Editing a minibinder against an Acetobacteraceae protein tyrosine phosphatase

The starting design is a 63-residue minibinder whose three helices lie against a largely helical surface of a protein tyrosine phosphatase from Acetobacteraceae. All structures and binding effects described here are computed, not measured.

Target sequence: MSQKSTFFPVKAFKIWCNSLFKDHAILRIFWTNLSPVVPHQIWRANHPTPYRFKKLTKKLGLKSAINLRGNRPTCGSDLLGRKTCLHLELPYEDMAFESRNFPQKDRILRFYTLWETLPKPMLIHCKSGADRAGIASALILLFEGKKVSEAKKQLHWRFLHFRHSRTGVLDQFLELYQTTGEVKNIPFLEWIKNHYEDEKLREIIQRSRACKNKAQSQPNKKK

Starting binder sequence: MKFTDEELDRIFDEFNDIMITPDESAVAKLKALGKRHGMTLAELIREYRIFEKKVDRQILGLN

On the binder's first helix, Asp9, Asp13 and Asp17 form salt bridges with target Lys55 or Lys59. The following loop reaches target Trp31, and the second helix meets target His24 and Leu27. The third helix runs from target Phe30, past Tyr51, to the target helix bearing Leu80 and His87. Every edit is to the binder, and each variant is built on and compared with the best design so far.

The first edit, p.Glu52Tyr, replaces a third-helix glutamate that hydrogen-bonds to target Thr49, lies against Tyr51 and forms a salt bridge with Arg52. The variant scores far below the start. It cannot be placed on the target with confidence, so its contacts are unknown. Losing the charge pair and adding a bulky ring may both contribute.

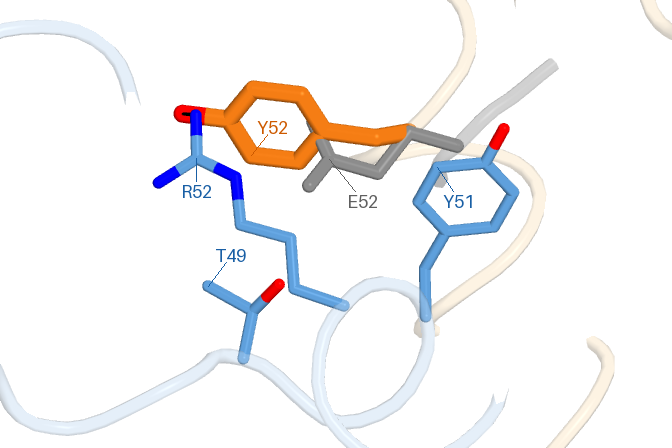
The p.Glu52Tyr edit, with the old side chain in gray, the new one in orange, and target Thr49, Tyr51 and Arg52 in blue. Each close-up shows one of several predicted models, with close polar atoms joined by dashes; the description keeps to bonds found in a majority of the models.

In p.Phe12Val/p.Leu60His, the first-helix phenylalanine being replaced only grazes target Tyr51, while the third-helix leucine rests on target Leu80 and Lys83. Predicted binding is about the same, and the pair is dropped. Val12 contacts target Tyr51, and His60 keeps the leucine's partners. Both positions seem tolerant, though opposing effects could be cancelling.

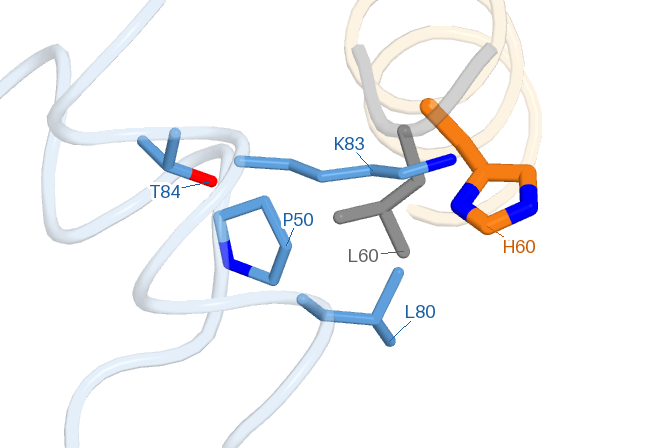
The p.Leu60His edit beside target Pro50, Leu80, Lys83 and Thr84.

The edit p.Tyr48Ser removes a third-helix ring that touches target Phe30 and Tyr51. The variant scores level with the start, which stays in place. Serine keeps only the Phe30 contact, suggesting that the ring is dispensable in this version of the binder.

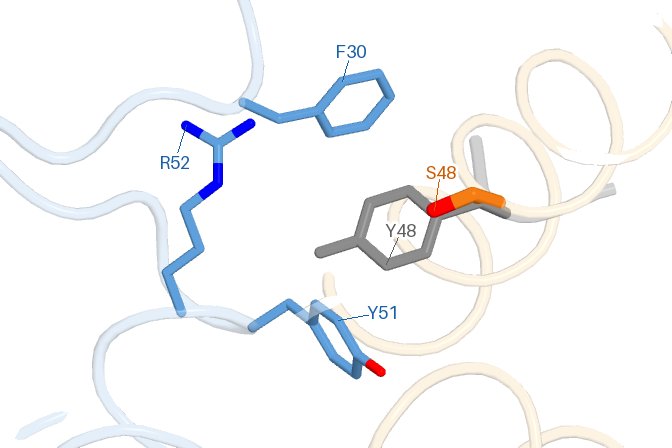
The p.Tyr48Ser edit with target Phe30, Tyr51 and Arg52.

On the first helix, p.Asp13Phe replaces a salt-bridge partner of target Lys55. The modelled interaction gets weaker. Phenylalanine lies against the lysine but cannot complement its charge, a likely cause of the decline. The hydrogen bond from binder Asn16 to target Tyr51 also disappears.

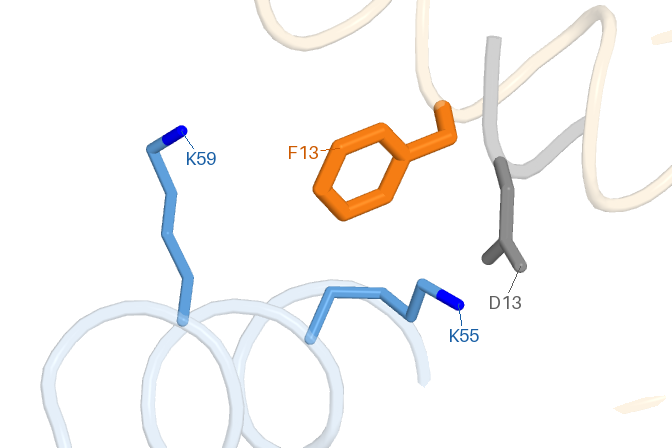
The p.Asp13Phe edit near target Lys55 and Lys59.

With p.Tyr48Pro, the ring against target Phe30 and Tyr51 gives way to proline. This variant is a poorer predicted binder. Pro48 retains the Phe30 contact, while several contacts shift elsewhere. Since serine sheds the same ring without penalty in this background, proline's tendency to disrupt a helix is the more plausible explanation.

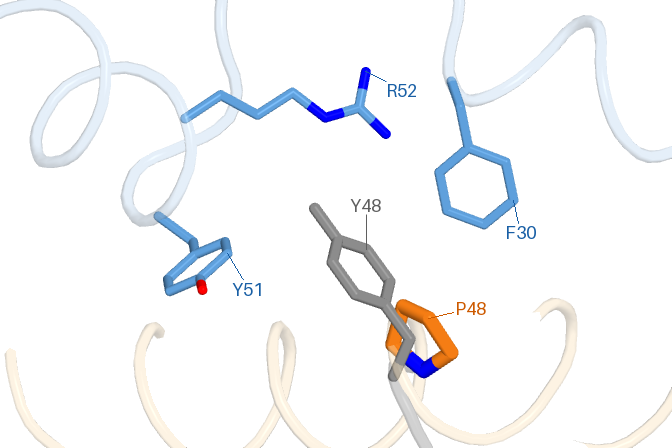
The p.Tyr48Pro edit with target Phe30, Tyr51 and Arg52.

Further along the third helix, p.Asp56Asn neutralizes an aspartate that sits on target Pro50 and hydrogen-bonds to the backbone of Tyr51. The variant scores above the start and becomes the best design so far. Asparagine makes the same contacts, so they do not explain the gain.

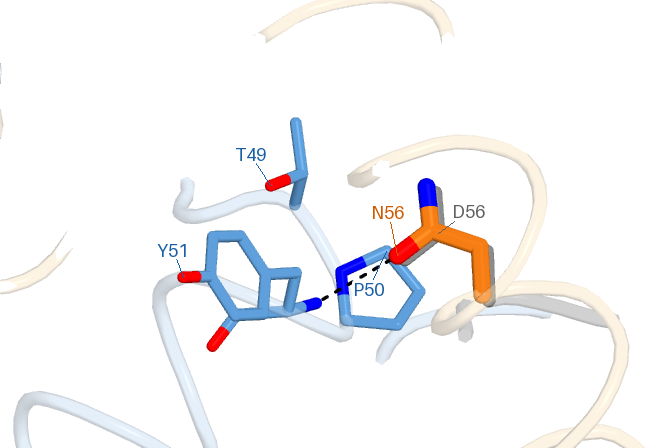
The p.Asp56Asn edit beside target Thr49, Pro50 and Tyr51.

The edit p.Asp9Glu lengthens a first-helix acid paired with target Lys55. The modelled interaction is essentially unchanged, and Asp9 stays. Glutamate preserves the salt bridge, probably because the flexible lysine can accommodate either length.

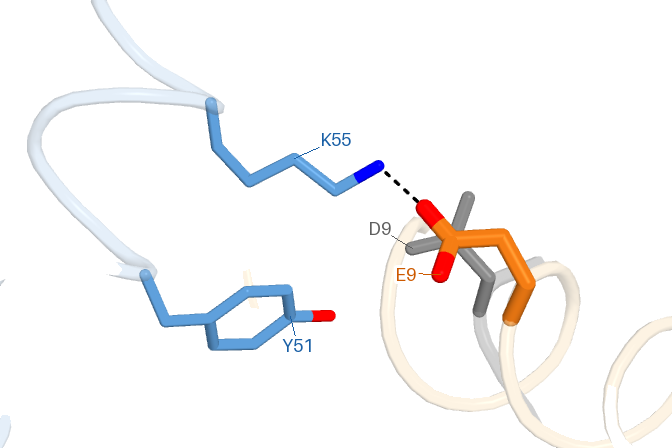
The p.Asp9Glu edit with target Tyr51 and Lys55.

In the binder's loop, p.Pro22Ile replaces a proline that now touches target Leu20 and Trp31. The result is a better predicted binder, and Ile22 is carried forward. Isoleucine contacts only Leu20, so the gain does not come with new partners. A freer backbone or a closer hydrophobic fit might be responsible.

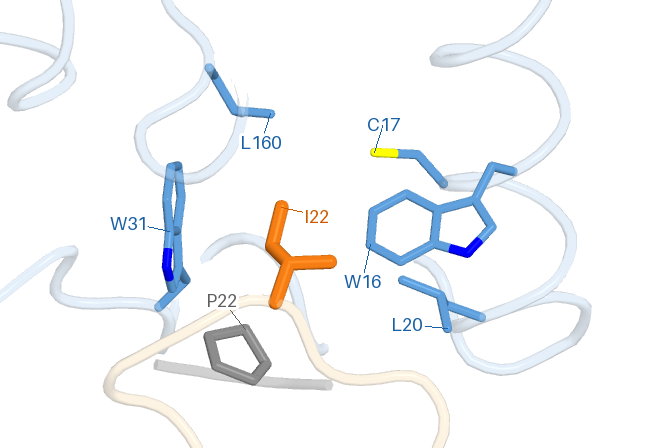
The p.Pro22Ile edit, with the old binder overlaid on the new pose, near target Trp16, Leu20 and Trp31.

The pair p.Ile59Met/p.Leu60Lys alters the end of the third helix, where Ile59 meets target Pro50, Lys54, Thr84 and His87, and binder Leu60 meets target Leu80 and Lys83. The variant scores about the same and is not kept. Methionine loses target Lys54 and lysine loses target Lys83, while binder Leu62 picks up target His87. Methionine's hydrophobic character may preserve enough of the original packing.

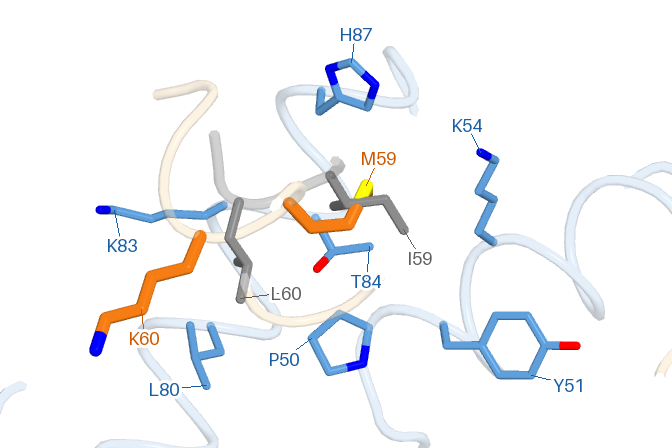
The p.Ile59Met/p.Leu60Lys edits among target Pro50, Lys54, Leu80, Lys83, Thr84 and His87.

Next, p.Asn56Asp restores the original residue where asparagine contacts target Pro50 and the Tyr51 backbone. The variant is superior by the score and is adopted, leaving Ile22 as the only difference from the start. Local contacts are unchanged, though binder Asn16 gains a hydrogen bond to target Tyr51. The swap has now been favored in both directions. The intervening loop edit may matter, or the predictions may simply vary, so no general preference for acid or amide follows.

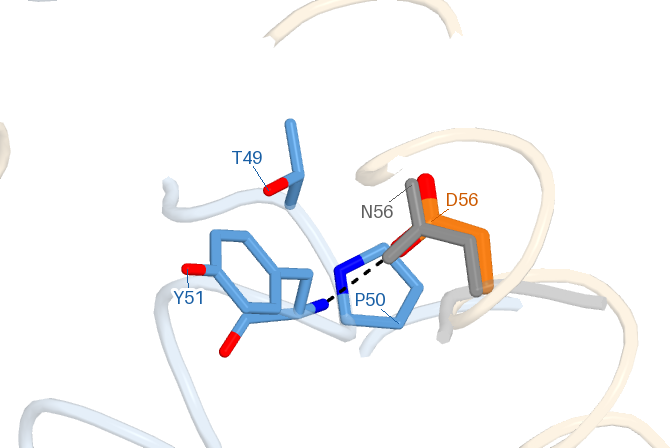
The p.Asn56Asp edit beside target Thr49, Pro50 and Tyr51.

The variant p.Ile20Trp/p.Phe51Met changes a first-helix isoleucine touching target Leu34 and Lys59, and a third-helix phenylalanine touching target Tyr51. The pair is predicted to stabilize the complex, and both edits are carried forward. Trp20 spreads across target Thr32, Leu34, Lys55, Leu56 and Lys59, while binder Met51 stays on target Tyr51. Binder Asp9 gains hydrogen bonds to target Tyr51 and Lys55, whereas binder Asn16, Tyr48 and Asp56 lose hydrogen bonds. The broad indole ring plausibly suits this patch of leucines and lysine stems, but neither edit is tested alone, so the credit belongs to the pair.

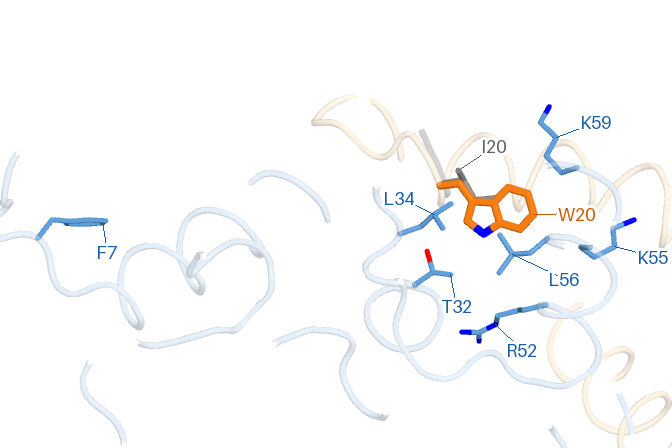
The p.Ile20Trp edit among target Thr32, Leu34, Lys55, Leu56 and Lys59.

A turn back along the first helix, p.Asp17Tyr replaces the acid paired with target Lys59. Predicted binding holds steady, and Asp17 is retained. Tyrosine finds no lasting partner, although binder Met19 and Ile45 gain contacts with target Trp31 and Ile26, respectively. This salt bridge may contribute little, or the shifts elsewhere may offset its loss.

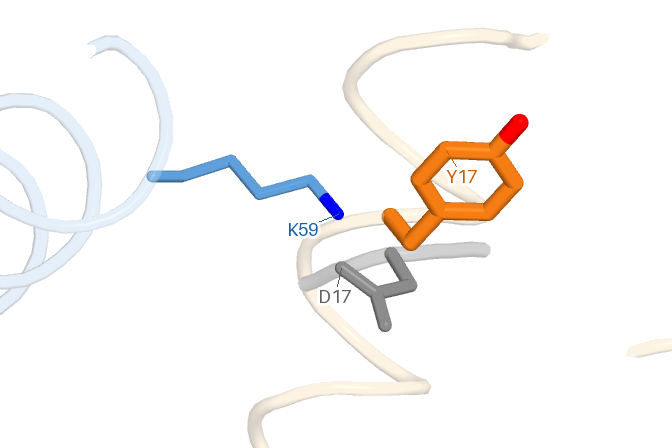
The p.Asp17Tyr edit near target Lys59.

The loop edit p.Ile22Leu reshapes a side chain now resting on target Leu20 and Phe21. The variant scores on a par with the best design so far, which keeps Ile22. Leucine holds both partners and adds target Trp31, suggesting that either aliphatic shape serves and that an extra contact need not help.

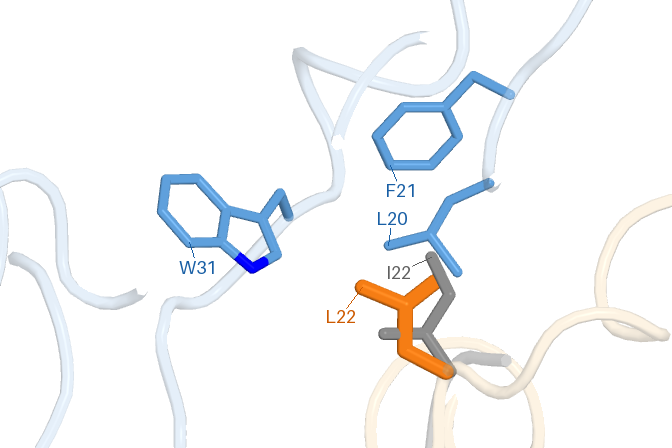
The p.Ile22Leu edit with target Leu20, Phe21 and Trp31.

The edit p.Tyr48Ser recurs, now in a binder carrying Trp20, Ile22 and Met51, with the tyrosine still against target Phe30 and Tyr51. The variant is inferior by the score. Serine again keeps only Phe30, and the loop rearranges, with binder Ile22 leaving target Leu20 and Phe21 for Phe8. Tyr48 may matter more once the neighboring binder Phe51 has become methionine, although that link is not isolated. An edit tolerated in one background can be costly in another.

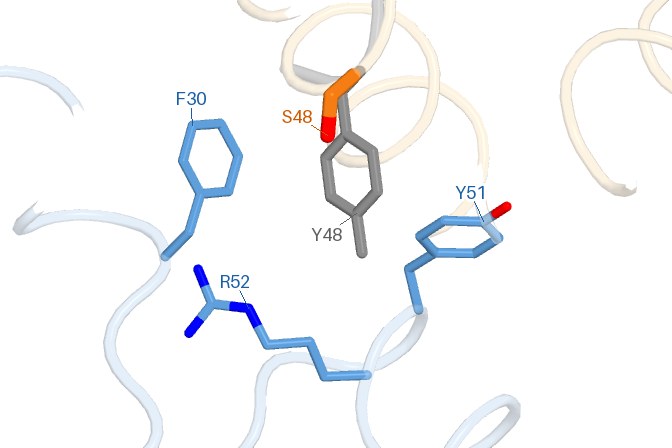
The p.Tyr48Ser edit beside target Phe30, Tyr51 and Arg52.

With p.Asp9Arg, the charge is reversed on a first-helix residue that hydrogen-bonds to target Tyr51 and holds Lys55 through a salt bridge and a backbone hydrogen bond. The modelled interaction gets much weaker. Arginine makes no persistent contact with the target. Given that glutamate was tolerated earlier, negative charge appears to be what counts, and target Lys55 probably repels the arginine.

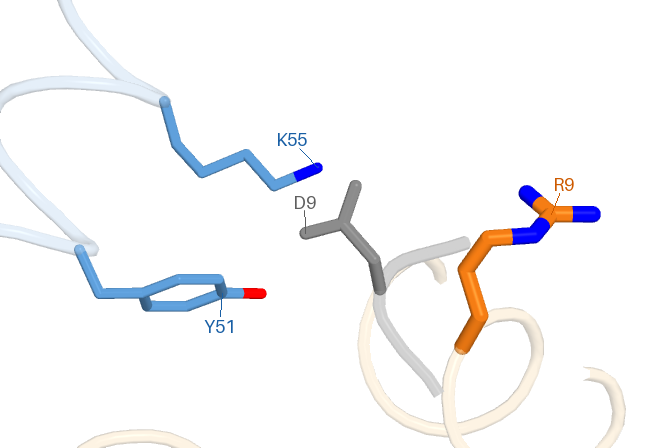
The p.Asp9Arg edit with target Tyr51 and Lys55.

On the third helix, p.Ile59Asp replaces an isoleucine now nestled among target Leu80, Lys83, Thr84 and His87. The variant is a far poorer predicted binder. Aspartate forms a salt bridge with target Lys54, hydrogen-bonds to Thr84 and still touches His87, but loses Leu80 and Lys83. The new polar bonds probably cannot repay the lost hydrophobic packing and the cost of stripping water from a carboxylate. That reading fits the earlier tolerance of methionine.

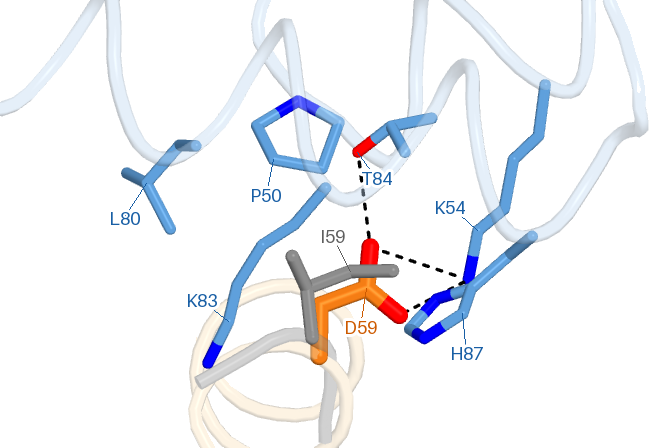
The p.Ile59Asp edit among target Lys54, Leu80, Lys83, Thr84 and His87.

At the adjacent position, p.Leu60Asn replaces a leucine lying on target Leu79 and Leu80. Predicted binding is little changed, and Leu60 stays. Asn60 makes a backbone hydrogen bond with target Lys83, and binder Leu62 gains contacts with target Lys83 and His87. These may compensate, and the earlier pairs containing histidine and lysine also point to a permissive position.

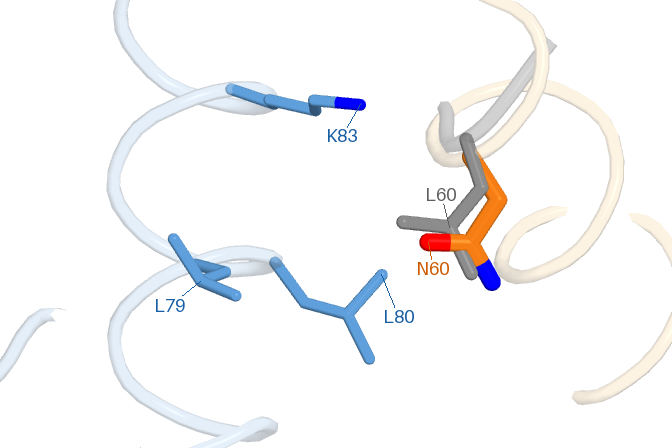
The p.Leu60Asn edit near target Leu79, Leu80 and Lys83.

The best design overall carries p.Ile20Trp/p.Pro22Ile/p.Phe51Met. It scores far above the start, and its interface is predicted with confidence.

Final binder sequence: MKFTDEELDRIFDEFNDIMWTIDESAVAKLKALGKRHGMTLAELIREYRIMEKKVDRQILGLN

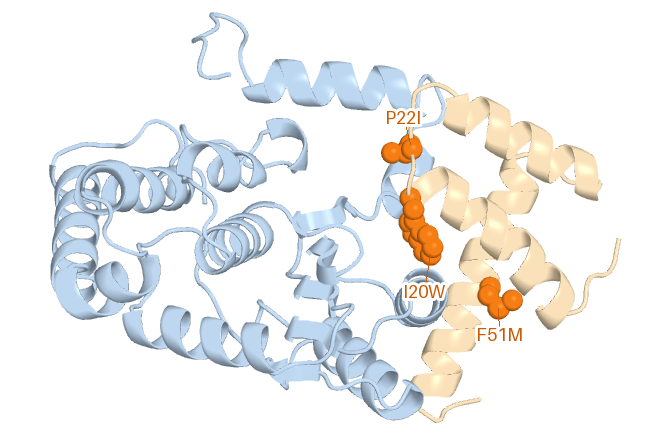
The whole final complex, with the target in pale blue, the binder in pale orange and the side chains that differ from the start as orange spheres.

For this target, the predictions favor acids facing its Lys55 and Arg52: aspartate or glutamate at binder position 9, aspartate at 13 and glutamate at 52. They also favor hydrophobic side chains at both ends of the interface, with isoleucine or leucine at binder position 22 against target Leu20 and Phe21, and isoleucine, or possibly methionine, at binder position 59 beside target Thr84 and His87. Binder Trp20 and Met51 are favored as a pair, and in their company Tyr48 is best kept against target Phe30 and Tyr51.

Binder positions 17 and 60 appear more forgiving, and position 56 shows no consistent preference between aspartate and asparagine. The binder changes that the predictions argue against are aromatic rings in place of the acids at 13 and 52, a positive charge at 9, proline within the helix at 48, and an acid at 59, even when it gains a salt bridge.